A nanobody against a bacterial anti-sigma-factor antagonist

The target is an anti-sigma-factor antagonist from Sphaerotilaceae, possibly a single domain of a larger protein.

Target sequence: MSHVFDLPGELTIFSAAETRTALLAWLGGLPAEPEQPIELDAGQVLDIDGAGVQLLCAFSALMSRQDRAWRLVSPGDTLIQRCRTAGLSAWIDRHAGPAGTEALS

Its site is formed by two helical stretches and the loops that follow them. One stretch supplies R20, L23, L24, L27, G28 and G29, then runs into a loop carrying L30, P31 and A32. The other supplies L55, A58, F59, L62, R65 and Q66, with R68 just beyond. The binder is a nanobody of 114 residues, numbered sequentially along the chain rather than by an antibody convention.

Starting design: DVQLQESGGGLVQAGGSLRLSCAASGSVDSLLRMGWWRQAPGKEREFVARIYQNGDIDLADSVKGRFTISIDSAENTLALQMNRLKPEDTAVYYCFAQDWGDYWGQGTQVTVSS

Computed backbone of the complex, before any changes:
Amino acid sequence: MSHVFDLPGELTIFSAAETRTALLAWLGGLPAEPEQPIELDAGQVLDIDGAGVQLLCAFSALMSRQDRAWRLVSPGDTLIQRCRTAGLSAWIDRHAGPAGTEALS
Amino acid sequence: DVQLQESGGGLVQAGGSLRLSCAASGSVDSLLRMGWWRQAPGKEREFVARIYQNGDIDLADSVKGRFTISIDSAENTLALQMNRLKPEDTAVYYCFAQDWGDYWGQGTQVTVSS
């Protein structure tokens, strides 16, 4: 089982439920002691709304409760700005690096 | 939501055995983890055993070799087989389950007499 989950191009109210289900099933297949931190690959995310942001926050909270290290990889400018507009600037800075932002802005 | 109901607690002599069960109901198909914690009087709740959806198992050092955790996926029932019980195993035992949320049972008393 890969330690990387590929987020869909659309992370919105129209896709969040399906993505949530897929993410939970994927998490269920992971080993108890993974050799690598979990990575959510956001490189394909082109559209995101409040439901998408809420899903990412719920994932973050779940990882914290499971004591699992994780990162948001390759977030584009659209995702980052949506998080900042939602008041999650510190959260996005903590979970994703600025290098991915520069590559896509 | 998930509801958890423990059973099988009671009084047992030191050296004896006891089997706890936890029935899970509700939205149980995607539970990531289930397990047991316990709380002795005057102490904080402590981890006992956990089973992951993929079948991996964690046990607290204090119970390794004595306790076995298992799950019957068809019945959504978690079991804790407790052998060679000691007075220090006396506690309220809580069933725990997790998906996007955390779920706890009401607890079942286990008392081990010397």

All structures and binding outcomes described here are computed predictions, not measurements. In the starting model, the binder's CDR1 lies against target L24 and L27 and reaches Q66, while CDR2 follows the target from G28 to A32. In CDR3, W100 nestles among target R20, L23, L24, L55, A58, F59 and L62, Q98 meets L62 and hydrogen-bonds to Q66, and D102 pairs with R65. Each variant changes the binder and is compared with the parent, the best design up to that point.

The binder bearing S30T is predicted to engage the target less tightly than the parent does. In CDR1, S30 rests against target L24, whereas the threonine variant cannot be placed on the target with confidence. Threonine keeps the hydroxyl but adds a methyl group close to the backbone, which may crowd the contact or strain the loop. The serine stays.

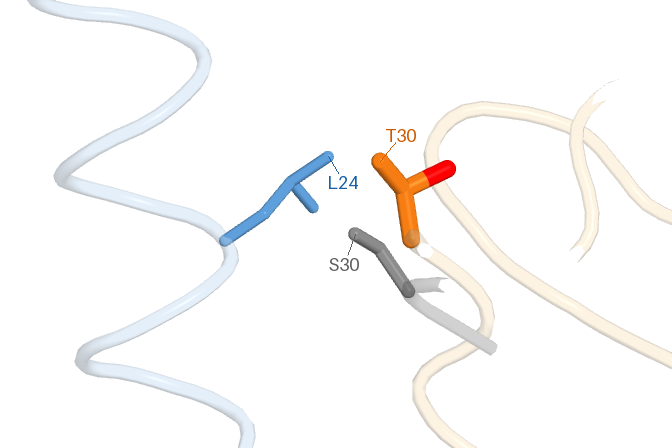
S30T beside target L24, with the old side chain in gray, the new one in orange and target residues in blue. Only one of the repeated predictions is pictured each time, with dashes for its possible hydrogen bonds; the description keeps to bonds found in a majority of the models.

For G101D, predicted binding is much higher. This CDR3 position lies between W100 and D102, and it only grazes target R65 both before and after the change, so direct contacts do not explain the gain. A negative charge near the arginine may help at a distance, and replacing a flexible glycine may steady the loop. This variant becomes the parent.

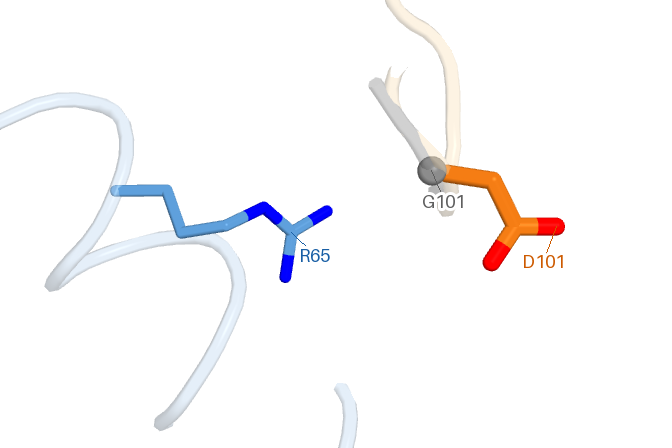
G101D shown with target R65.

N54V, applied to this parent, yields a much looser binder in the model. N54 of CDR2, which donates a hydrogen bond to the backbone of target L30 in the starting design, now only brushes G28, L30 and P31. With valine, no reliable binding arrangement emerges. The loss of such light contacts is a poor explanation for so large a drop, and the change is set aside.

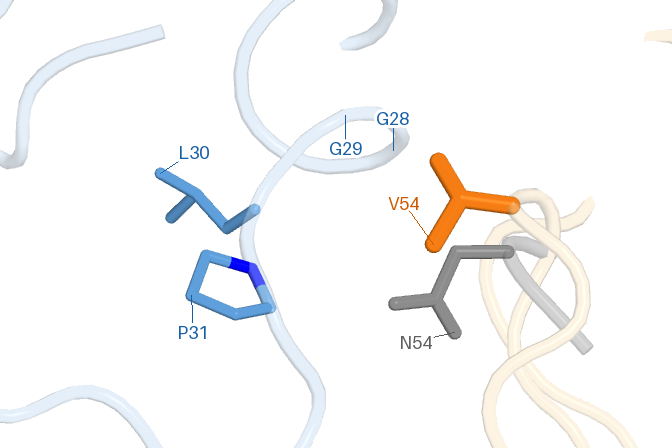
N54V shown with target G28, G29, L30 and P31.

Taken as a pair, R33L/Y52I appears in the prediction to strongly disfavor binding. In the parent, R33 of CDR1 lies against target Q66, despite the like charge of R68 nearby, and Y52 of CDR2 covers target A32. The variant has no dependable position on the target. Leucine removes the possible charge repulsion, but also the arginine's reach and polar tip, while isoleucine gives up a broad ring. Either change could be responsible, and neither is kept.

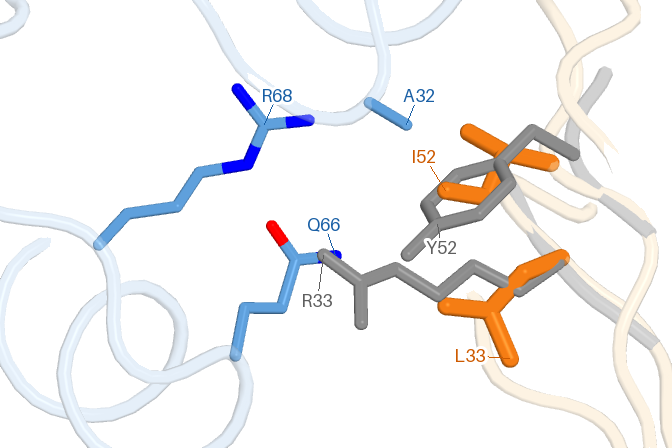
R33L/Y52I laid onto the parent's pose, with target A32, Q66 and R68.

If we introduce D101V, the expected result is looser binding. Valine skims target R65 just as aspartate does, so the contacts again say little. Since aspartate outperforms both glycine and valine, simply having a side chain here seems insufficient, and its charge or its influence on the shape of CDR3 may be what counts. The parent keeps D101.

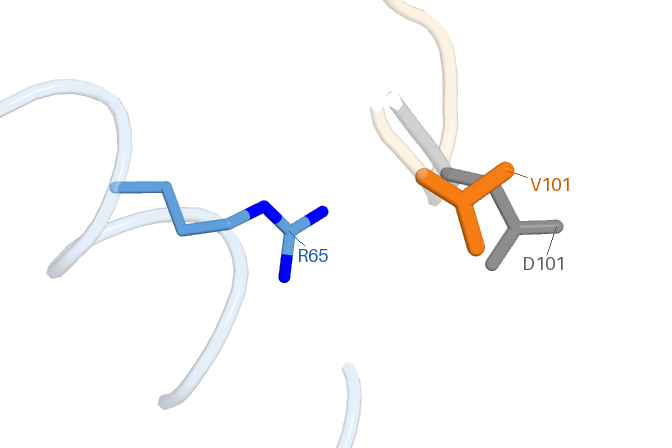
D101V shown with target R65.

For D29S/D101G, the computed call is far worse. D29 in CDR1 has no lasting contact with the target, D101 sits at the fringe of target R65, and without them the model cannot settle on a complex. Restoring the glycine undoes an earlier large gain and plausibly accounts for much of this loss, although the share due to D29S is unknown. Both aspartates remain.

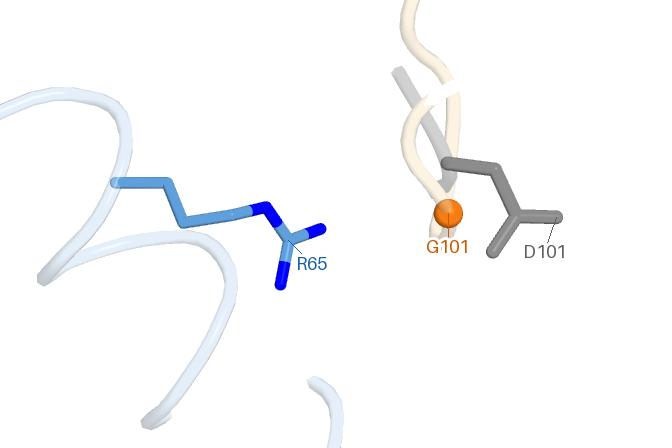
The D101G change shown with target R65.

The binder bearing Q53S is modelled as holding the target less tightly than the parent does. Q53 in CDR2 lies across target G28, and serine trades this contact for a hydrogen bond to the backbone of the same residue. A glycine leaves the helix surface open for a long side chain to cover, and that coverage may be worth more than an exposed hydrogen bond that must compete with water. Glutamine is retained.

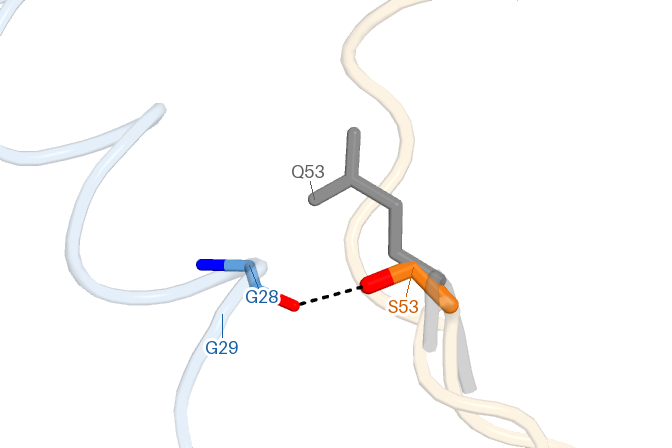
Q53S shown with target G28 and G29.

For S30W, computed binding is much lower. The serine's contact with target L24 gives way to an uncertain placement of the whole binder. An indole ring might seem a good partner for leucine, but both larger residues tried here fare worse than serine, and the bulkier one fares worst. This suggests limited room at this point of CDR1, and the parent is unchanged.

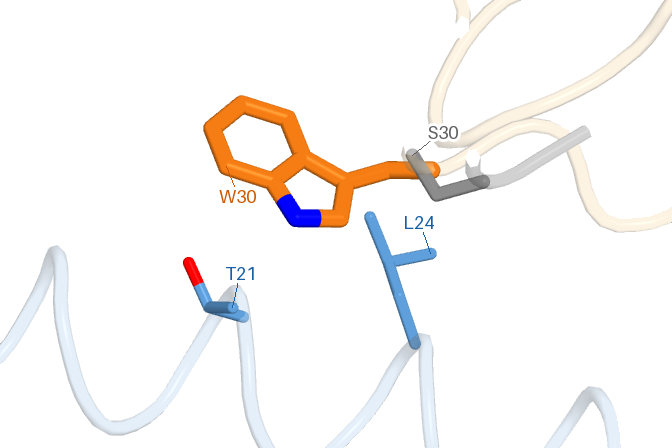
S30W shown with target T21 and L24.

L32V, applied to the same parent, is predicted to yield a far looser binder. L32 of CDR1 meets target L24 and L27 in a contact made entirely of hydrocarbon, while the valine variant finds no convincing fit. Valine is also nonpolar but is a carbon shorter, and probably fills the space against the two leucines less well. It is not adopted.

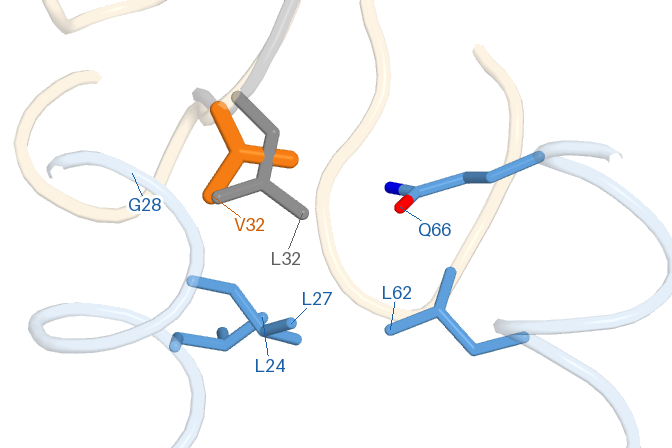
L32V shown with target L24, L27, G28, L62 and Q66.

Taken on its own, L31F appears to favor binding in the model. Neither leucine nor phenylalanine at this CDR1 position touches the target consistently, and the neighboring S30 actually loses its contact with target L24. The interface therefore offers no direct explanation, though the ring may improve packing within the nanobody and so position the loop. The variant is the new parent, carrying F31 and D101.

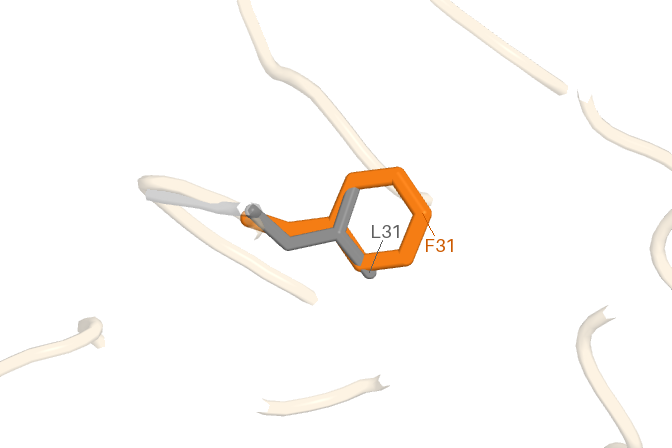
L31F, with no target residue close enough to be drawn.

If we introduce Y52N, the prediction is much looser binding. The tyrosine in CDR2 lies against target A32, which asparagine scarcely reaches. A flat aromatic ring can bury an alanine methyl group in a way that a short polar amide cannot, the likely reason for the loss. This single change shows that the position matters, though it cannot apportion the earlier result for R33L/Y52I. Y52 stays.

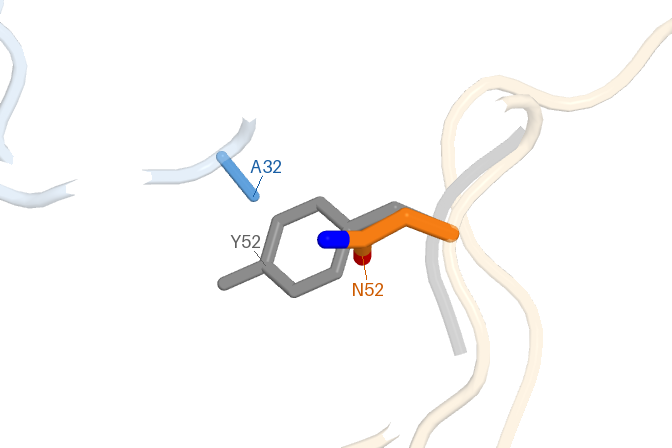
Y52N shown with target A32.

D56L receives a predicted verdict of far worse. D56 of CDR2 both touches target A32 and hydrogen-bonds to its backbone, and with leucine the binder's position becomes indeterminate. Leucine branches at the same atom as aspartate but cannot accept a hydrogen bond, so it would leave the exposed backbone of the target loop without this partner. The change is dropped.

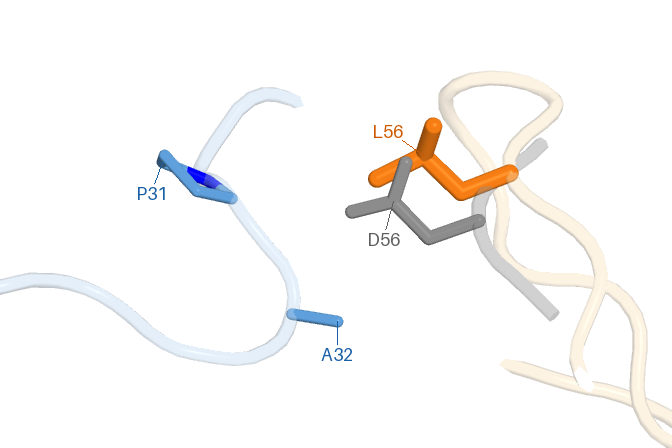
D56L shown with target P31 and A32.

The binder bearing D99N is expected to engage the target about as tightly as the parent does. In this parent, D99 of CDR3 rests against target L24, and the similarly shaped asparagine does the same. A hydrogen bond from W100 to the backbone of target R20 disappears at no evident net cost. Charge seems to matter little beside this leucine, and with nothing gained the parent keeps D99.

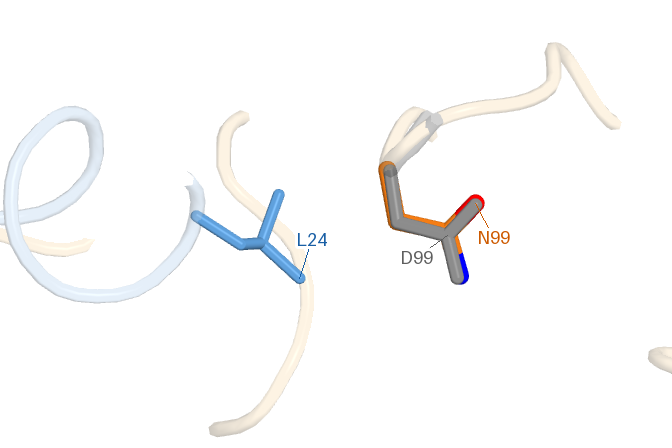
D99N shown with target L24.

For D56T, modelled binding is much lower. Threonine makes only glancing contact with target A32, and the hydrogen bond to its backbone is gone. Its hydroxyl is polar, but sits one bond closer to the main chain than the oxygens of aspartate. Together with D56L, this suggests that the position needs an acceptor with the right reach, and perhaps the charge too. Aspartate is kept.

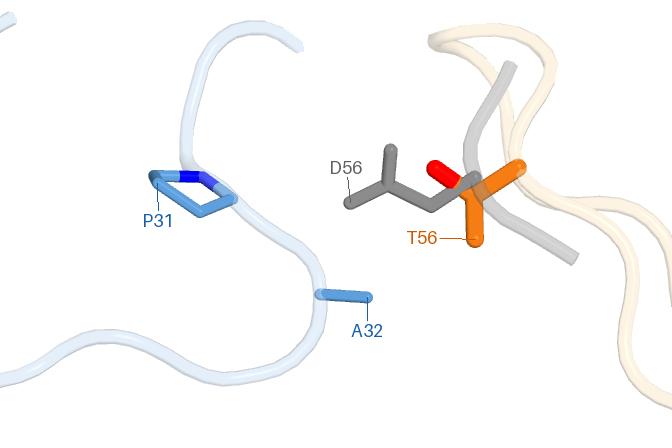
D56T shown with target P31 and A32.

N54V/I57T, applied to the parent, yields a binder predicted to be tighter. Here N54 starts with a hydrogen bond to the backbone of target L30, which valine replaces with close packing against G29 and L30. Position 57, also in CDR2, makes no sustained target contact with either side chain. Valine alone was very unfavorable in a parent that lacked F31, so its effect apparently depends on context, whether from T57, F31 or both. Neither change can be credited separately, and both pass into the new parent.

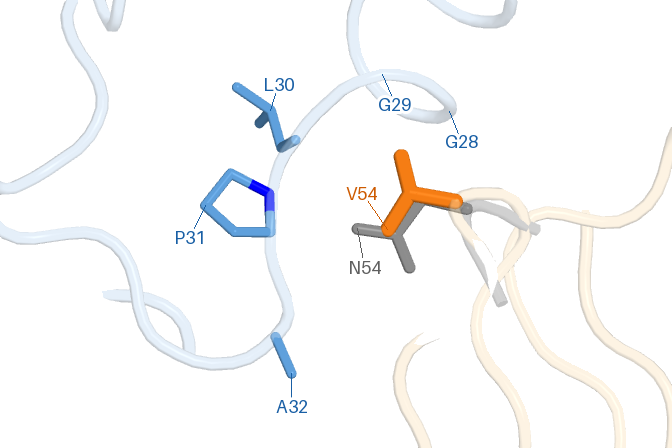
The N54V change shown with target G28, G29, L30, P31 and A32.

Taken on its own in this new background, L32V appears to disfavor predicted binding. Valine does reach target L24 and L27 this time, but other contacts suffer. Binder R33 loses its hydrogen bond to the backbone of target Q66 and moves away from R68, and binder D102 no longer lies snugly against R65. The shorter side chain may shift how the nanobody sits across the two helices. Leucine remains.

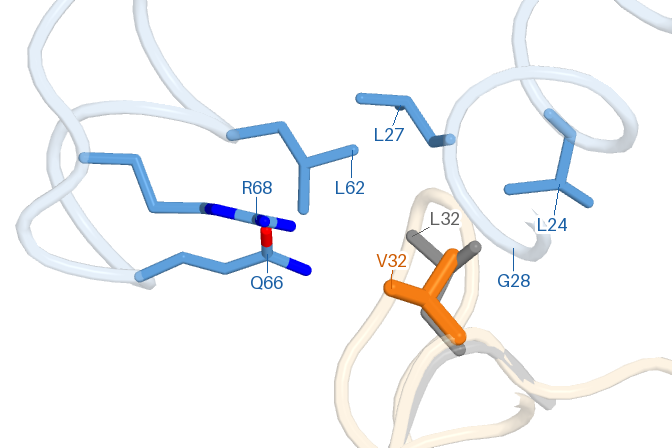
L32V shown with target L24, L27, G28, L62, Q66 and R68.

If we introduce L32I, the model gives looser binding. Isoleucine keeps the contacts with target L24 and L27, yet binder R33 again gives up its bond to the Q66 backbone and its proximity to R68. Isoleucine matches leucine in size but, like valine, branches next to the backbone, so shape seems to matter beyond volume alone. The parent is retained.

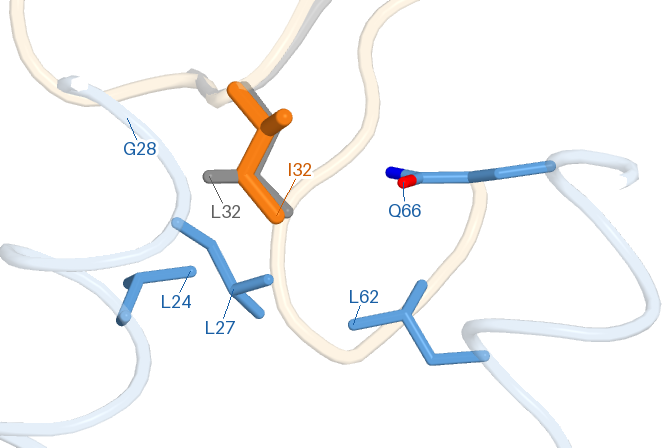
L32I shown with target L24, L27, G28, L62 and Q66.

For D102N, the predicted call is far worse. D102 of CDR3 lies along target R65 and forms a salt bridge with it, whereas asparagine hardly touches the arginine. Binder Q98 also loses its close packing with target Q66. Because the change preserves size while removing charge, the ion pair is the probable source of the difference. The same substitution is neutral at position 99, which faces a leucine. D102 is kept.

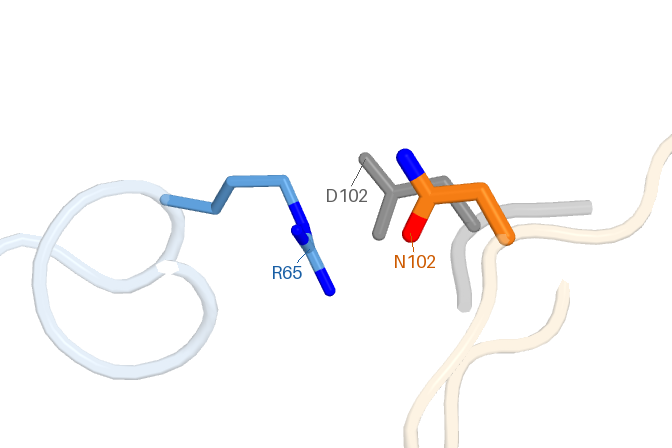
D102N shown with target R65.

The best design overall carries L31F/N54V/I57T/G101D. It is predicted to bind far better than the starting design, with moderate confidence in the modelled interface.

Final design: DVQLQESGGGLVQAGGSLRLSCAASGSVDSFLRMGWWRQAPGKEREFVARIYQVGDTDLADSVKGRFTISIDSAENTLALQMNRLKPEDTAVYYCFAQDWDDYWGQGTQVTVSS

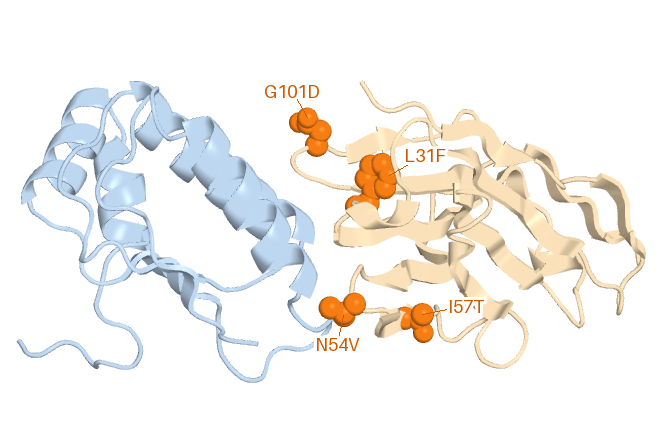
The whole final complex, with the target in pale blue, the binder in pale orange and the side chains that differ from the start as orange spheres.

For this target, the predictions favor a nonpolar center with well-placed polar groups around it. Binder W100 makes the broadest contact with the two helices and Q98 meets target L62 and Q66, although neither is varied here. Position 32 prefers leucine against target L24 and L27. Near target R65, the models favor aspartate at 102 for the salt bridge and at 101 for a less direct benefit. Along the target's G28 to A32 stretch, they favor a long glutamine at 53, a tyrosine ring at 52 and an aspartate at 56 to bond with the backbone. R33 bonds to the backbone of target Q66 despite the nearby R68, but is never changed alone.

The predictions also favor phenylalanine at 31, away from the contact surface, and valine at 54 in the company of F31 and T57, while position 99 accepts aspartate or asparagine. They argue against added bulk at 30, valine or isoleucine at 32, short polar replacements at 52 and 53, and the loss of aspartate at 56, 101 or 102.